# Substitutions in a nanobody against a TF-B3 domain-containing protein

The target was a TF-B3 domain-containing protein from Saliceae.

Target sequence: MEMFTKQLTHIDLGRGLELPQYNSNLKPLQHIQGTLELSTIVESAAGTRLPDPVTIHCSAIRGSLVFKTGWYAIARDIGLKSGDTVTFYQEVNGGAQFKLKVRNFR

Starting nanobody, numbered sequentially like the target: QVQLVESGGGLVQPRGSLRLSCAASGFISSIDTISWYRQAPGKEREMVSTITLKLGIPNYSDSVKGRFTISRDNAKNTVYLHMNSLKPEDTAVYYCNAKGSGGSPWGQGTQVTVSS

Modelled complex:
Amino acid sequence: MEMFTKQLTHIDLGRGLELPQYNSNLKPLQHIQGTLELSTIVESAAGTRLPDPVTIHCSAIRGSLVFKTGWYAIARDIGLKSGDTVTFYQEVNGGAQFKLKVRNFR
Amino acid sequence: QVQLVESGGGLVQPRGSLRLSCAASGFISSIDTISWYRQAPGKEREMVSTITLKLGIPNYSDSVKGRFTISRDNAKNTVYLHMNSLKPEDTAVYYCNAKGSGGSPWGQGTQVTVSS
């Protein structure tokens, strides 16, 4: 199930990925206290996966969900740039495994 | 409007196990999360565990991580707290709480007593 799709900005790359405020299926996480750890498979635009799932830290900041810890490593390792699009999926309904896919900006 | 009913509390020996249930009824689609809280005599109510109902993503306080497991049965609209390796300090009234677009109702509570 798709959780969100977002075209990245410089802020997303530098200060954390801000999840879309509307139409995000992850919005219920705003009610969780503290920081939540999400495990994600990472797949580049070419379809190449990082060898291991990455743990992303998700928390609510000023009413918005943000990915910080773990996100920066993904952005660095697959060379994400402003304008690239990421799509985040829950692989199995109610499951613990997520997947991040990338489409490069042309 | 949402109603919550807790059950499954009781007296248990140290290192024992217990399963609490939180049955939800009413406007289920308004519920984003169900959380377990507990309150021991003379102490403040504290969060124990939370689950997102549709996503199934669990979260735990540090004091129970590794010992307690939260789960949901979608067919029964019921959230379970599986408590293992129980300690006397787990003695409390356990409450479930829903959060979402329909307010933040509480259940009536269920007593858990871990004998020394």

Every structure and outcome here was computed rather than measured.

## Trial 1: D32→S and K54→N

D32→S with K54→N was flagged as probably binding more loosely than the parent, the starting nanobody. In CDR1, D32 had rested against target P28 and H31 and hydrogen-bonded to H31, while K54 in CDR2 had no steady partner. The variant could not be placed reliably, so the cause remained uncertain.

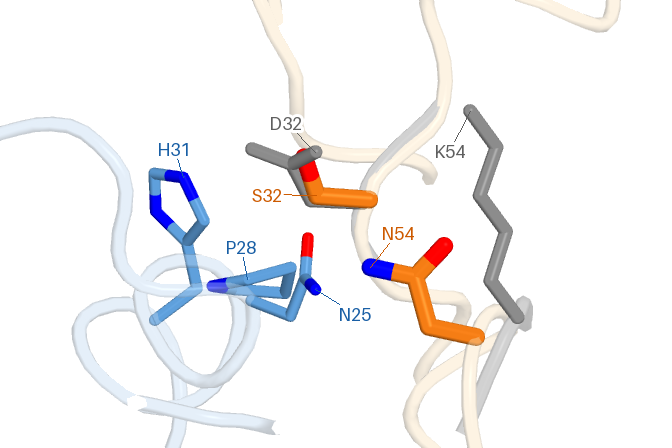
D32→S and K54→N overlaid on the parent's pose, with old side chains gray, new ones orange and target N25, P28 and H31 blue. Dashes in these pictures mark polar contacts in a single prediction; the text counts only contacts that most of the models share.

## Trial 2: D32→E and S101→D

Per the model, D32→E with S101→D probably boosted affinity. The longer E32 kept the aspartate's contacts and added a salt bridge to target K27. In CDR3, D101 also paired with K27, where serine had made no steady contact. Charge complementarity plausibly explained the gain, though neither substitution could claim it alone. Both were carried forward.

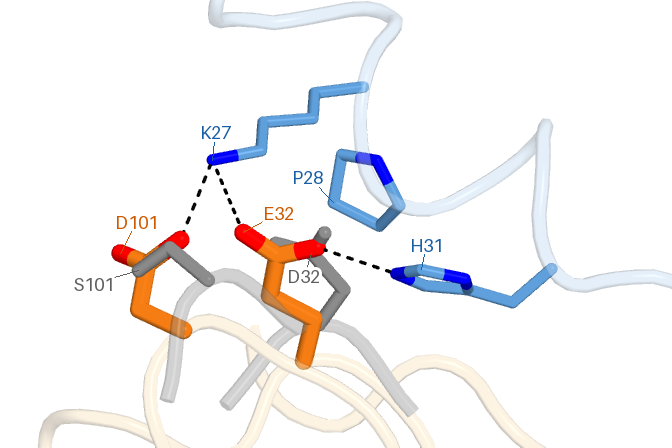
D32→E and S101→D with target K27, P28 and H31.

## Trial 3: G56→R and I57→E

With G56→R and I57→E in CDR2, the binder was expected to bind far less avidly. G56 had only grazed target G94, but I57 had lain against target L36, L38 and F98. No dependable pose emerged. A carboxylate would suit that hydrophobic patch poorly, although the bulky arginine may also have interfered.

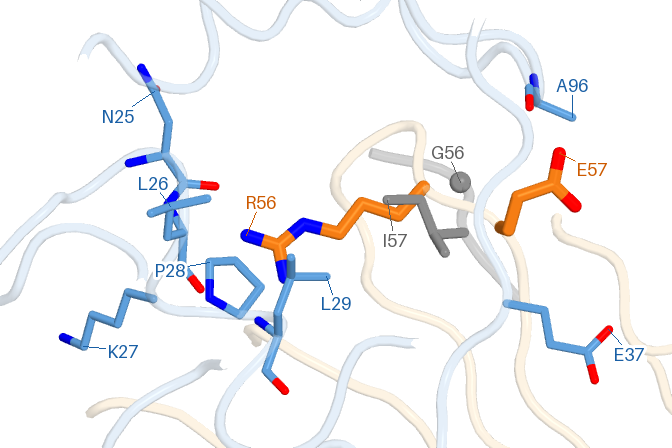
G56→R and I57→E overlaid on the parent's pose, with target N25 to L29, E37 and A96.

## Trial 4: K54→R

K54→R was predicted to be unfavorable for binding. Lysine had merely brushed target N93 and G94, whereas arginine hydrogen-bonded to target N25 and the S24 backbone. However, binder E32 lost its hydrogen bond to target H31, and binder I57 left target L38, which may have outweighed the new bonds.

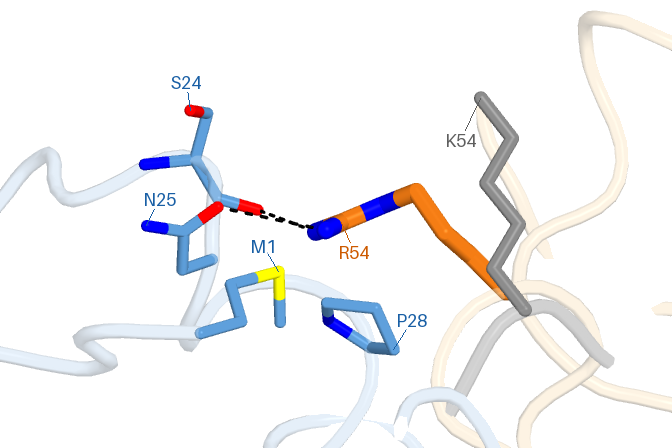
K54→R with target M1, S24, N25 and P28.

## Trial 5: L55→Y

L55→Y in CDR2 was predicted to bind more loosely than the parent. Leucine had touched target M3 and L29. Tyrosine gave up L29 but covered target M1, M3, N25, P28 and Q90, kept a backbone hydrogen bond to Q90 and added a bond to the N25 backbone. These broader contacts did not explain the decline.

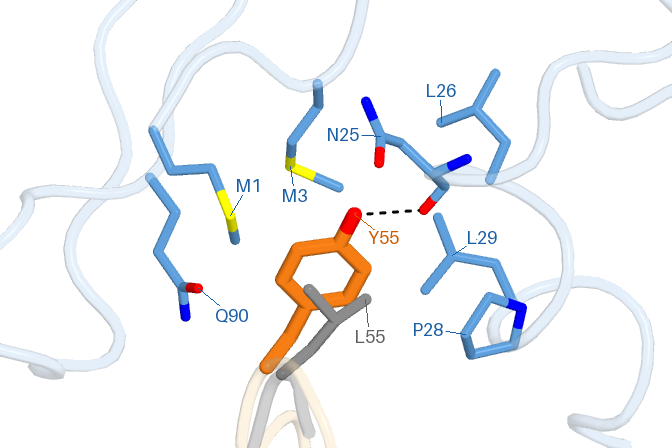
L55→Y with target M1, M3, N25, L26, P28, L29 and Q90.

## Trial 6: I57→L and K99→P

According to the model, I57→L with K99→P probably lowered affinity sharply. I57 had occupied the target's hydrophobic patch, and K99 in CDR3 had leaned on target H31. The variant's position was unresolved. Leucine preserves hydrophobicity, so proline, which restricts the backbone, was the likelier culprit.

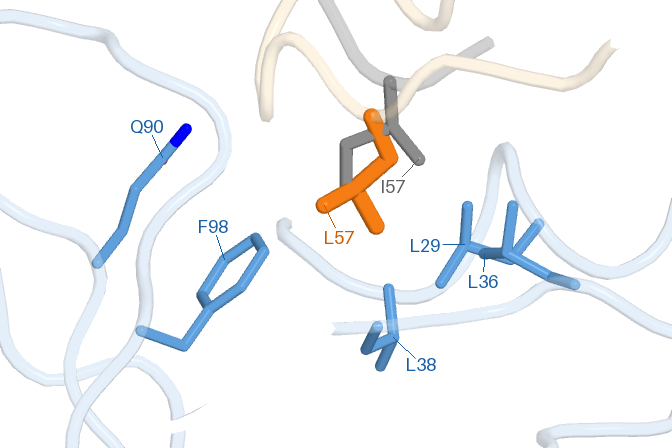
I57→L with target L29, L36, L38, Q90 and F98.

## Trial 7: T52→V

With T52→V in CDR2, the modelled binder may well have bound more avidly. Threonine had touched only target P28, while valine also reached target L29 and I32. Replacing a hydroxyl with a methyl group probably suited these nonpolar neighbors. Nearby, binder K54 gained a hydrogen bond to target N25, and binder L55 left L29. V52 joined the parent.

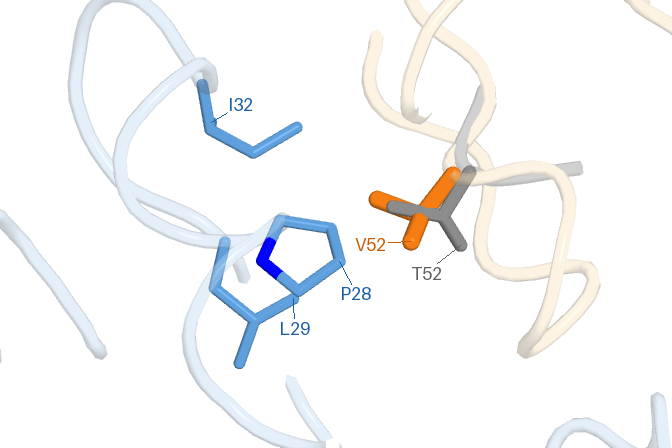
T52→V with target P28, L29 and I32.

## Trial 8: G100→R and D101→S

G100→R with D101→S in CDR3 was computed to be strongly unfavorable, and no credible complex was found. The pair removed D101's salt bridge to target K27 and placed a large cation where glycine had skimmed target H31. Lost attraction, repulsion or crowding could each have contributed.

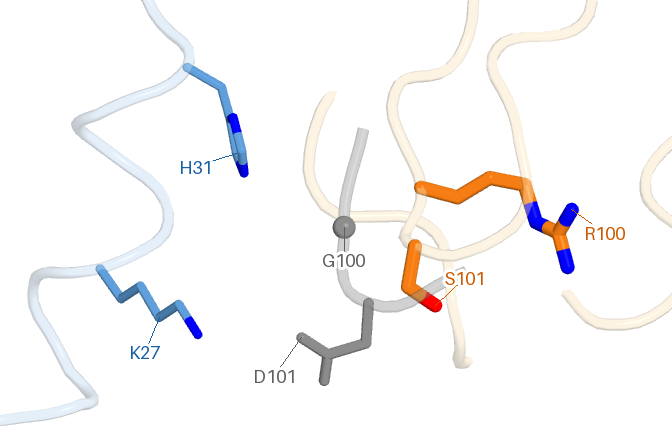
G100→R and D101→S with target K27 and H31.

## Trial 9: T33→N

T33→N in CDR1 was flagged as probably binding far more loosely than the parent. Threonine had nestled against target P28 and H31, while the asparagine variant had no trustworthy pose. The more polar amide may have been a poor replacement for a compact, branched side chain against those rings.

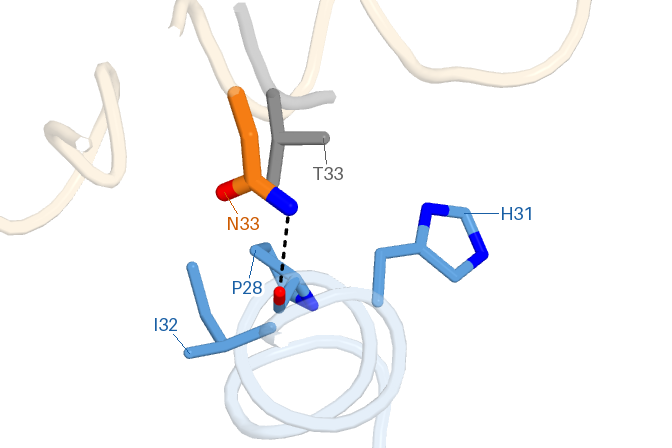
T33→N with target P28, H31 and I32.

## Trial 10: E32→L and K99→T

Per the model, E32→L with K99→T probably cut affinity greatly. Leucine could not reproduce E32's salt bridge to target K27 or its hydrogen bond to target H31, and threonine shortened another side chain that had touched H31. Without a reliable pose, the two effects could not be separated.

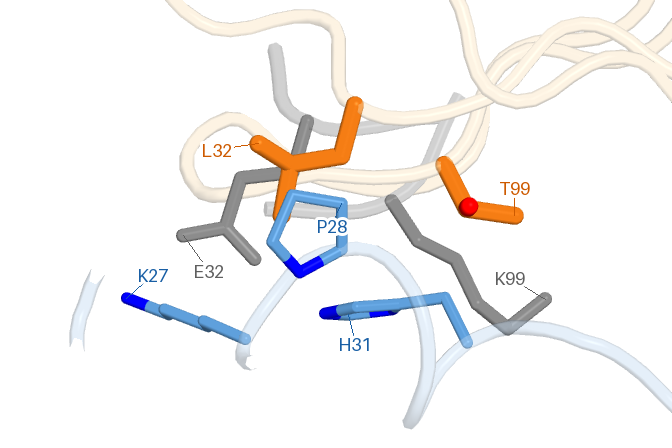
E32→L and K99→T with target K27, P28 and H31.

## Trial 11: L55→Y

With L55→Y, now alongside V52, the binder was expected to bind more avidly. Leucine had retained only its backbone hydrogen bond to target Q90. Tyrosine kept that bond, lay against target M1, M3, N25 and Q90, and hydrogen-bonded to the N25 backbone. Y55 was carried forward.

The same substitution had fared worse in trial 5, whose parent differed only in having T52. Perhaps, once valine covered target L29, replacing the leucine sacrificed less.

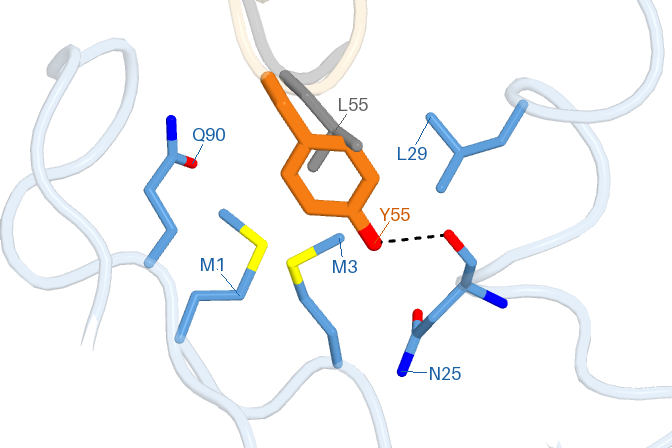
L55→Y with target M1, M3, N25, L29 and Q90.

## Trial 12: I28→T and I57→L

I28→T with I57→L was predicted to be roughly neutral, and the parent was retained. Neither residue at CDR1 position 28 touched the target steadily. L57 met target L36, L38 and F98 as isoleucine had, despite some shifts in neighboring contacts. This tolerance supported the suspicion that proline had been the problem in trial 6.

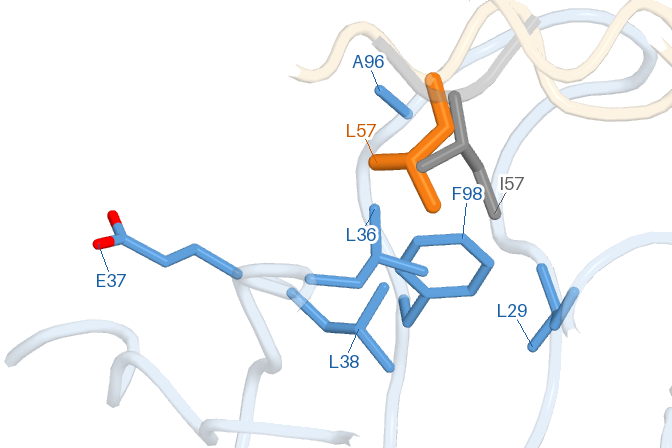
I57→L with target L29, L36, E37, L38, A96 and F98.

## Trial 13: E32→D and V52→W

E32→D with V52→W was flagged as probably much weaker than the parent, and its placement was uncertain. Valine had fitted against target P28, L29 and I32, where tryptophan may have been too large. Aspartate also shortened the acid facing target K27, so the loss could not be assigned to bulk alone.

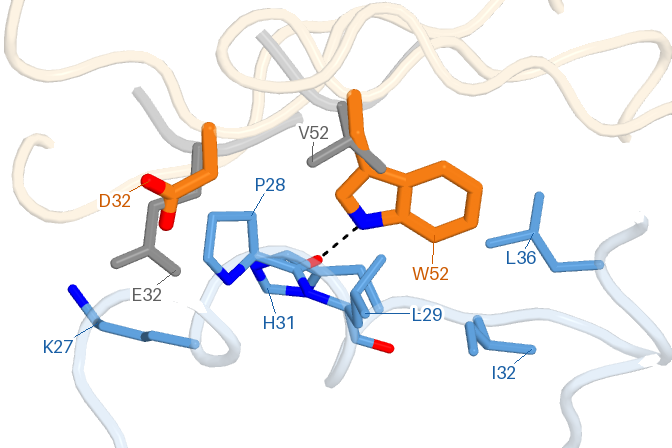
E32→D and V52→W with target K27, P28, L29, H31, I32 and L36.

## Trial 14: K54→R

In the model, K54→R probably lowered affinity, as it had before. Lysine now rested on target N25 and hydrogen-bonded to it. Arginine kept a bond to N25 and added contacts with target P28 and the S24 backbone. Binder E32 kept its hydrogen bond this time, so the contacts offered no explanation common to both trials.

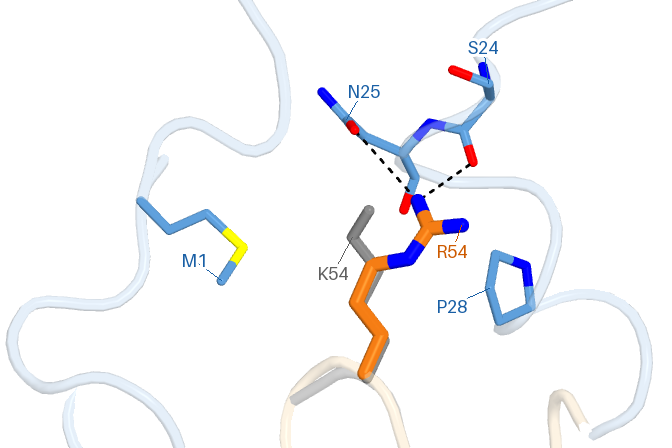
K54→R with target M1, S24, N25 and P28.

## Trial 15: E32→V

With E32→V, the binder was expected to bind far less avidly. Valine touched target P28 and H31 but lost the salt bridge to K27 and the hydrogen bond to H31. Binder T33, M47 and K54 also lost contacts. This single substitution suggested that nonpolar contact could not replace the acid's polar interactions.

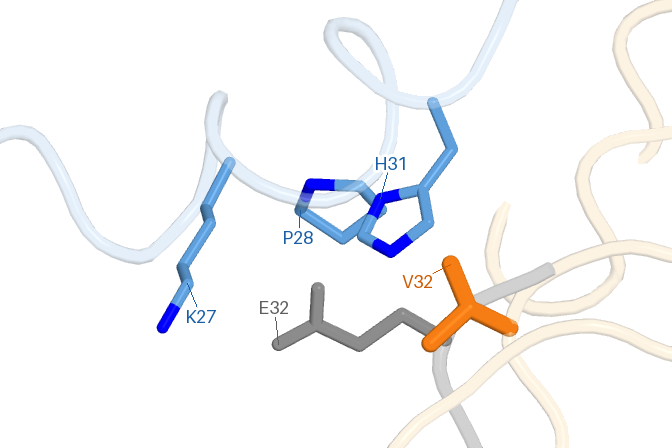
E32→V with target K27, P28 and H31.

## Trial 16: K54→W

K54→W was computed to be strongly unfavorable. Tryptophan lay against target N93 instead of bonding to target N25, and binder Y55 lost its backbone hydrogen bond to target Q90 while gaining contact with target L29 and F98. The large ring may have unsettled this part of CDR2.

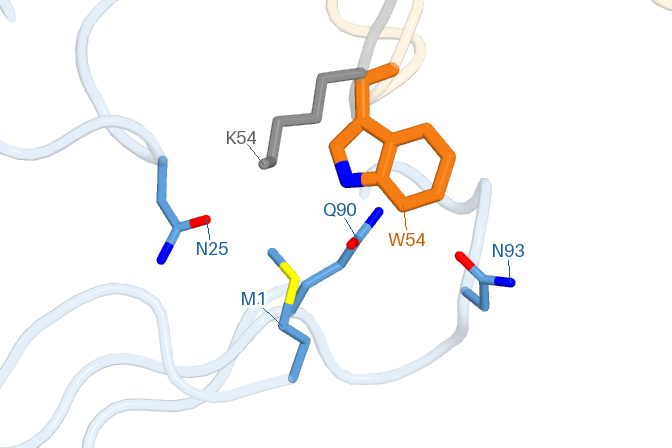
K54→W with target M1, N25, Q90 and N93.

## Trial 17: Y55→M and G56→S

Y55→M with G56→S was predicted to bind more loosely than the parent. Methionine kept target M3 and Q90 and reached L29, but gave up tyrosine's contacts with M1 and N25, including the bond to the N25 backbone. S56 only grazed target A96. Losing the phenolic ring was a plausible cause, though the serine could have contributed.

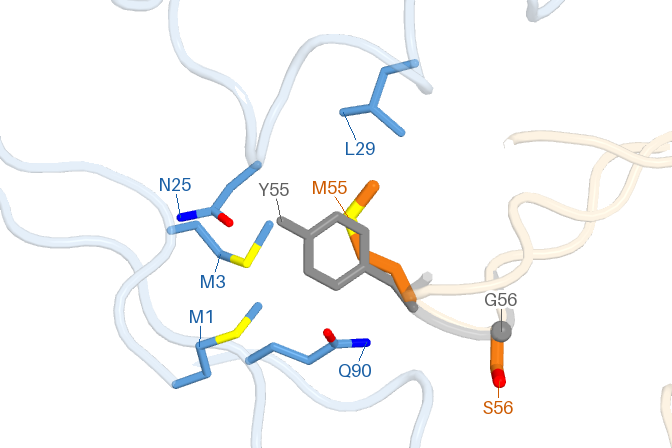
Y55→M and G56→S with target M1, M3, N25, L29 and Q90.

## Trial 18: E32→D and K54→Q

Per the model, E32→D with K54→Q probably lowered affinity substantially. D32 preserved the salt bridge to target K27 and the hydrogen bond to target H31, whereas Q54 lost lysine's hold on target N25 and made only glancing contacts. That pointed toward position 54, without clearing the shorter acid.

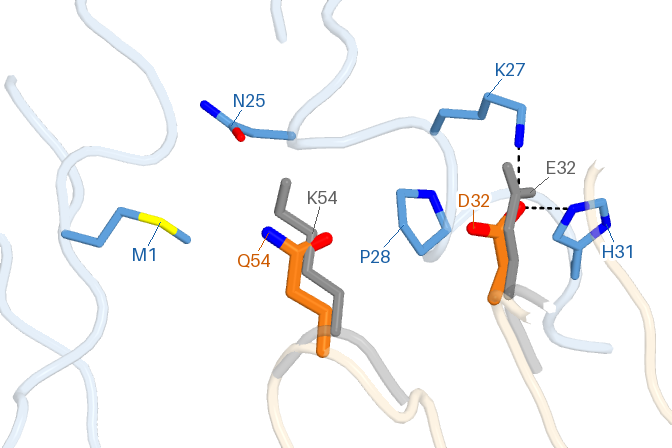
E32→D and K54→Q with target M1, N25, K27, P28 and H31.

## What the predictions favored

The best design came from trial 11 and combined D32→E, T52→V, L55→Y and S101→D. It was predicted to bind far better than the start, with moderate confidence in its interface.

Final sequence: QVQLVESGGGLVQPRGSLRLSCAASGFISSIETISWYRQAPGKEREMVSTIVLKYGIPNYSDSVKGRFTISRDNAKNTVYLHMNSLKPEDTAVYYCNAKGDGGSPWGQGTQVTVSS

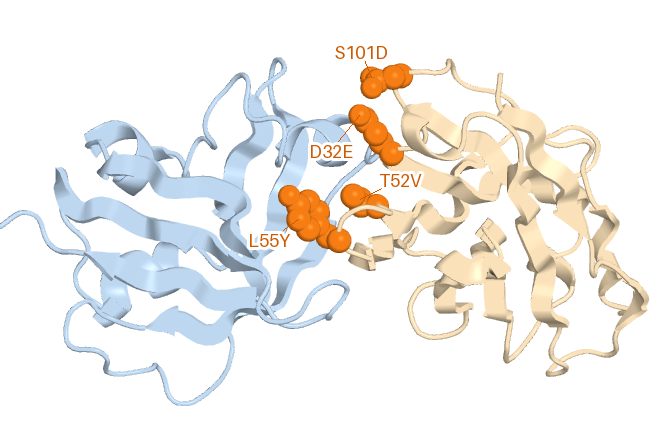
The final complex, with the target pale blue, the binder pale orange and side chains that differ from the start as orange spheres.

At the target's helical stretch around K27, P28 and H31, the predictions favored acids at binder positions 32 and 101, flanking K27, with T33 and K99 against H31. Binder position 52 suited a small hydrophobic side chain against target P28, L29 and I32. With valine there, tyrosine was favored at 55, spanning target M1, M3, N25 and Q90. Lysine at 54, bonded to target N25, outperformed arginine and tryptophan, and position 57 accepted isoleucine or leucine against target L36, L38 and F98. Binder framework residues also took part, with Y37 and M47 meeting target Q33 and K65 pairing with target E37, but these were never varied.

The predictions argued against valine at binder position 32, asparagine at 33 and replacing K54. More tentatively, because they were tested only in pairs, they discouraged great bulk at 52, charge at 57, proline at 99 and making CDR3 more positive near target K27.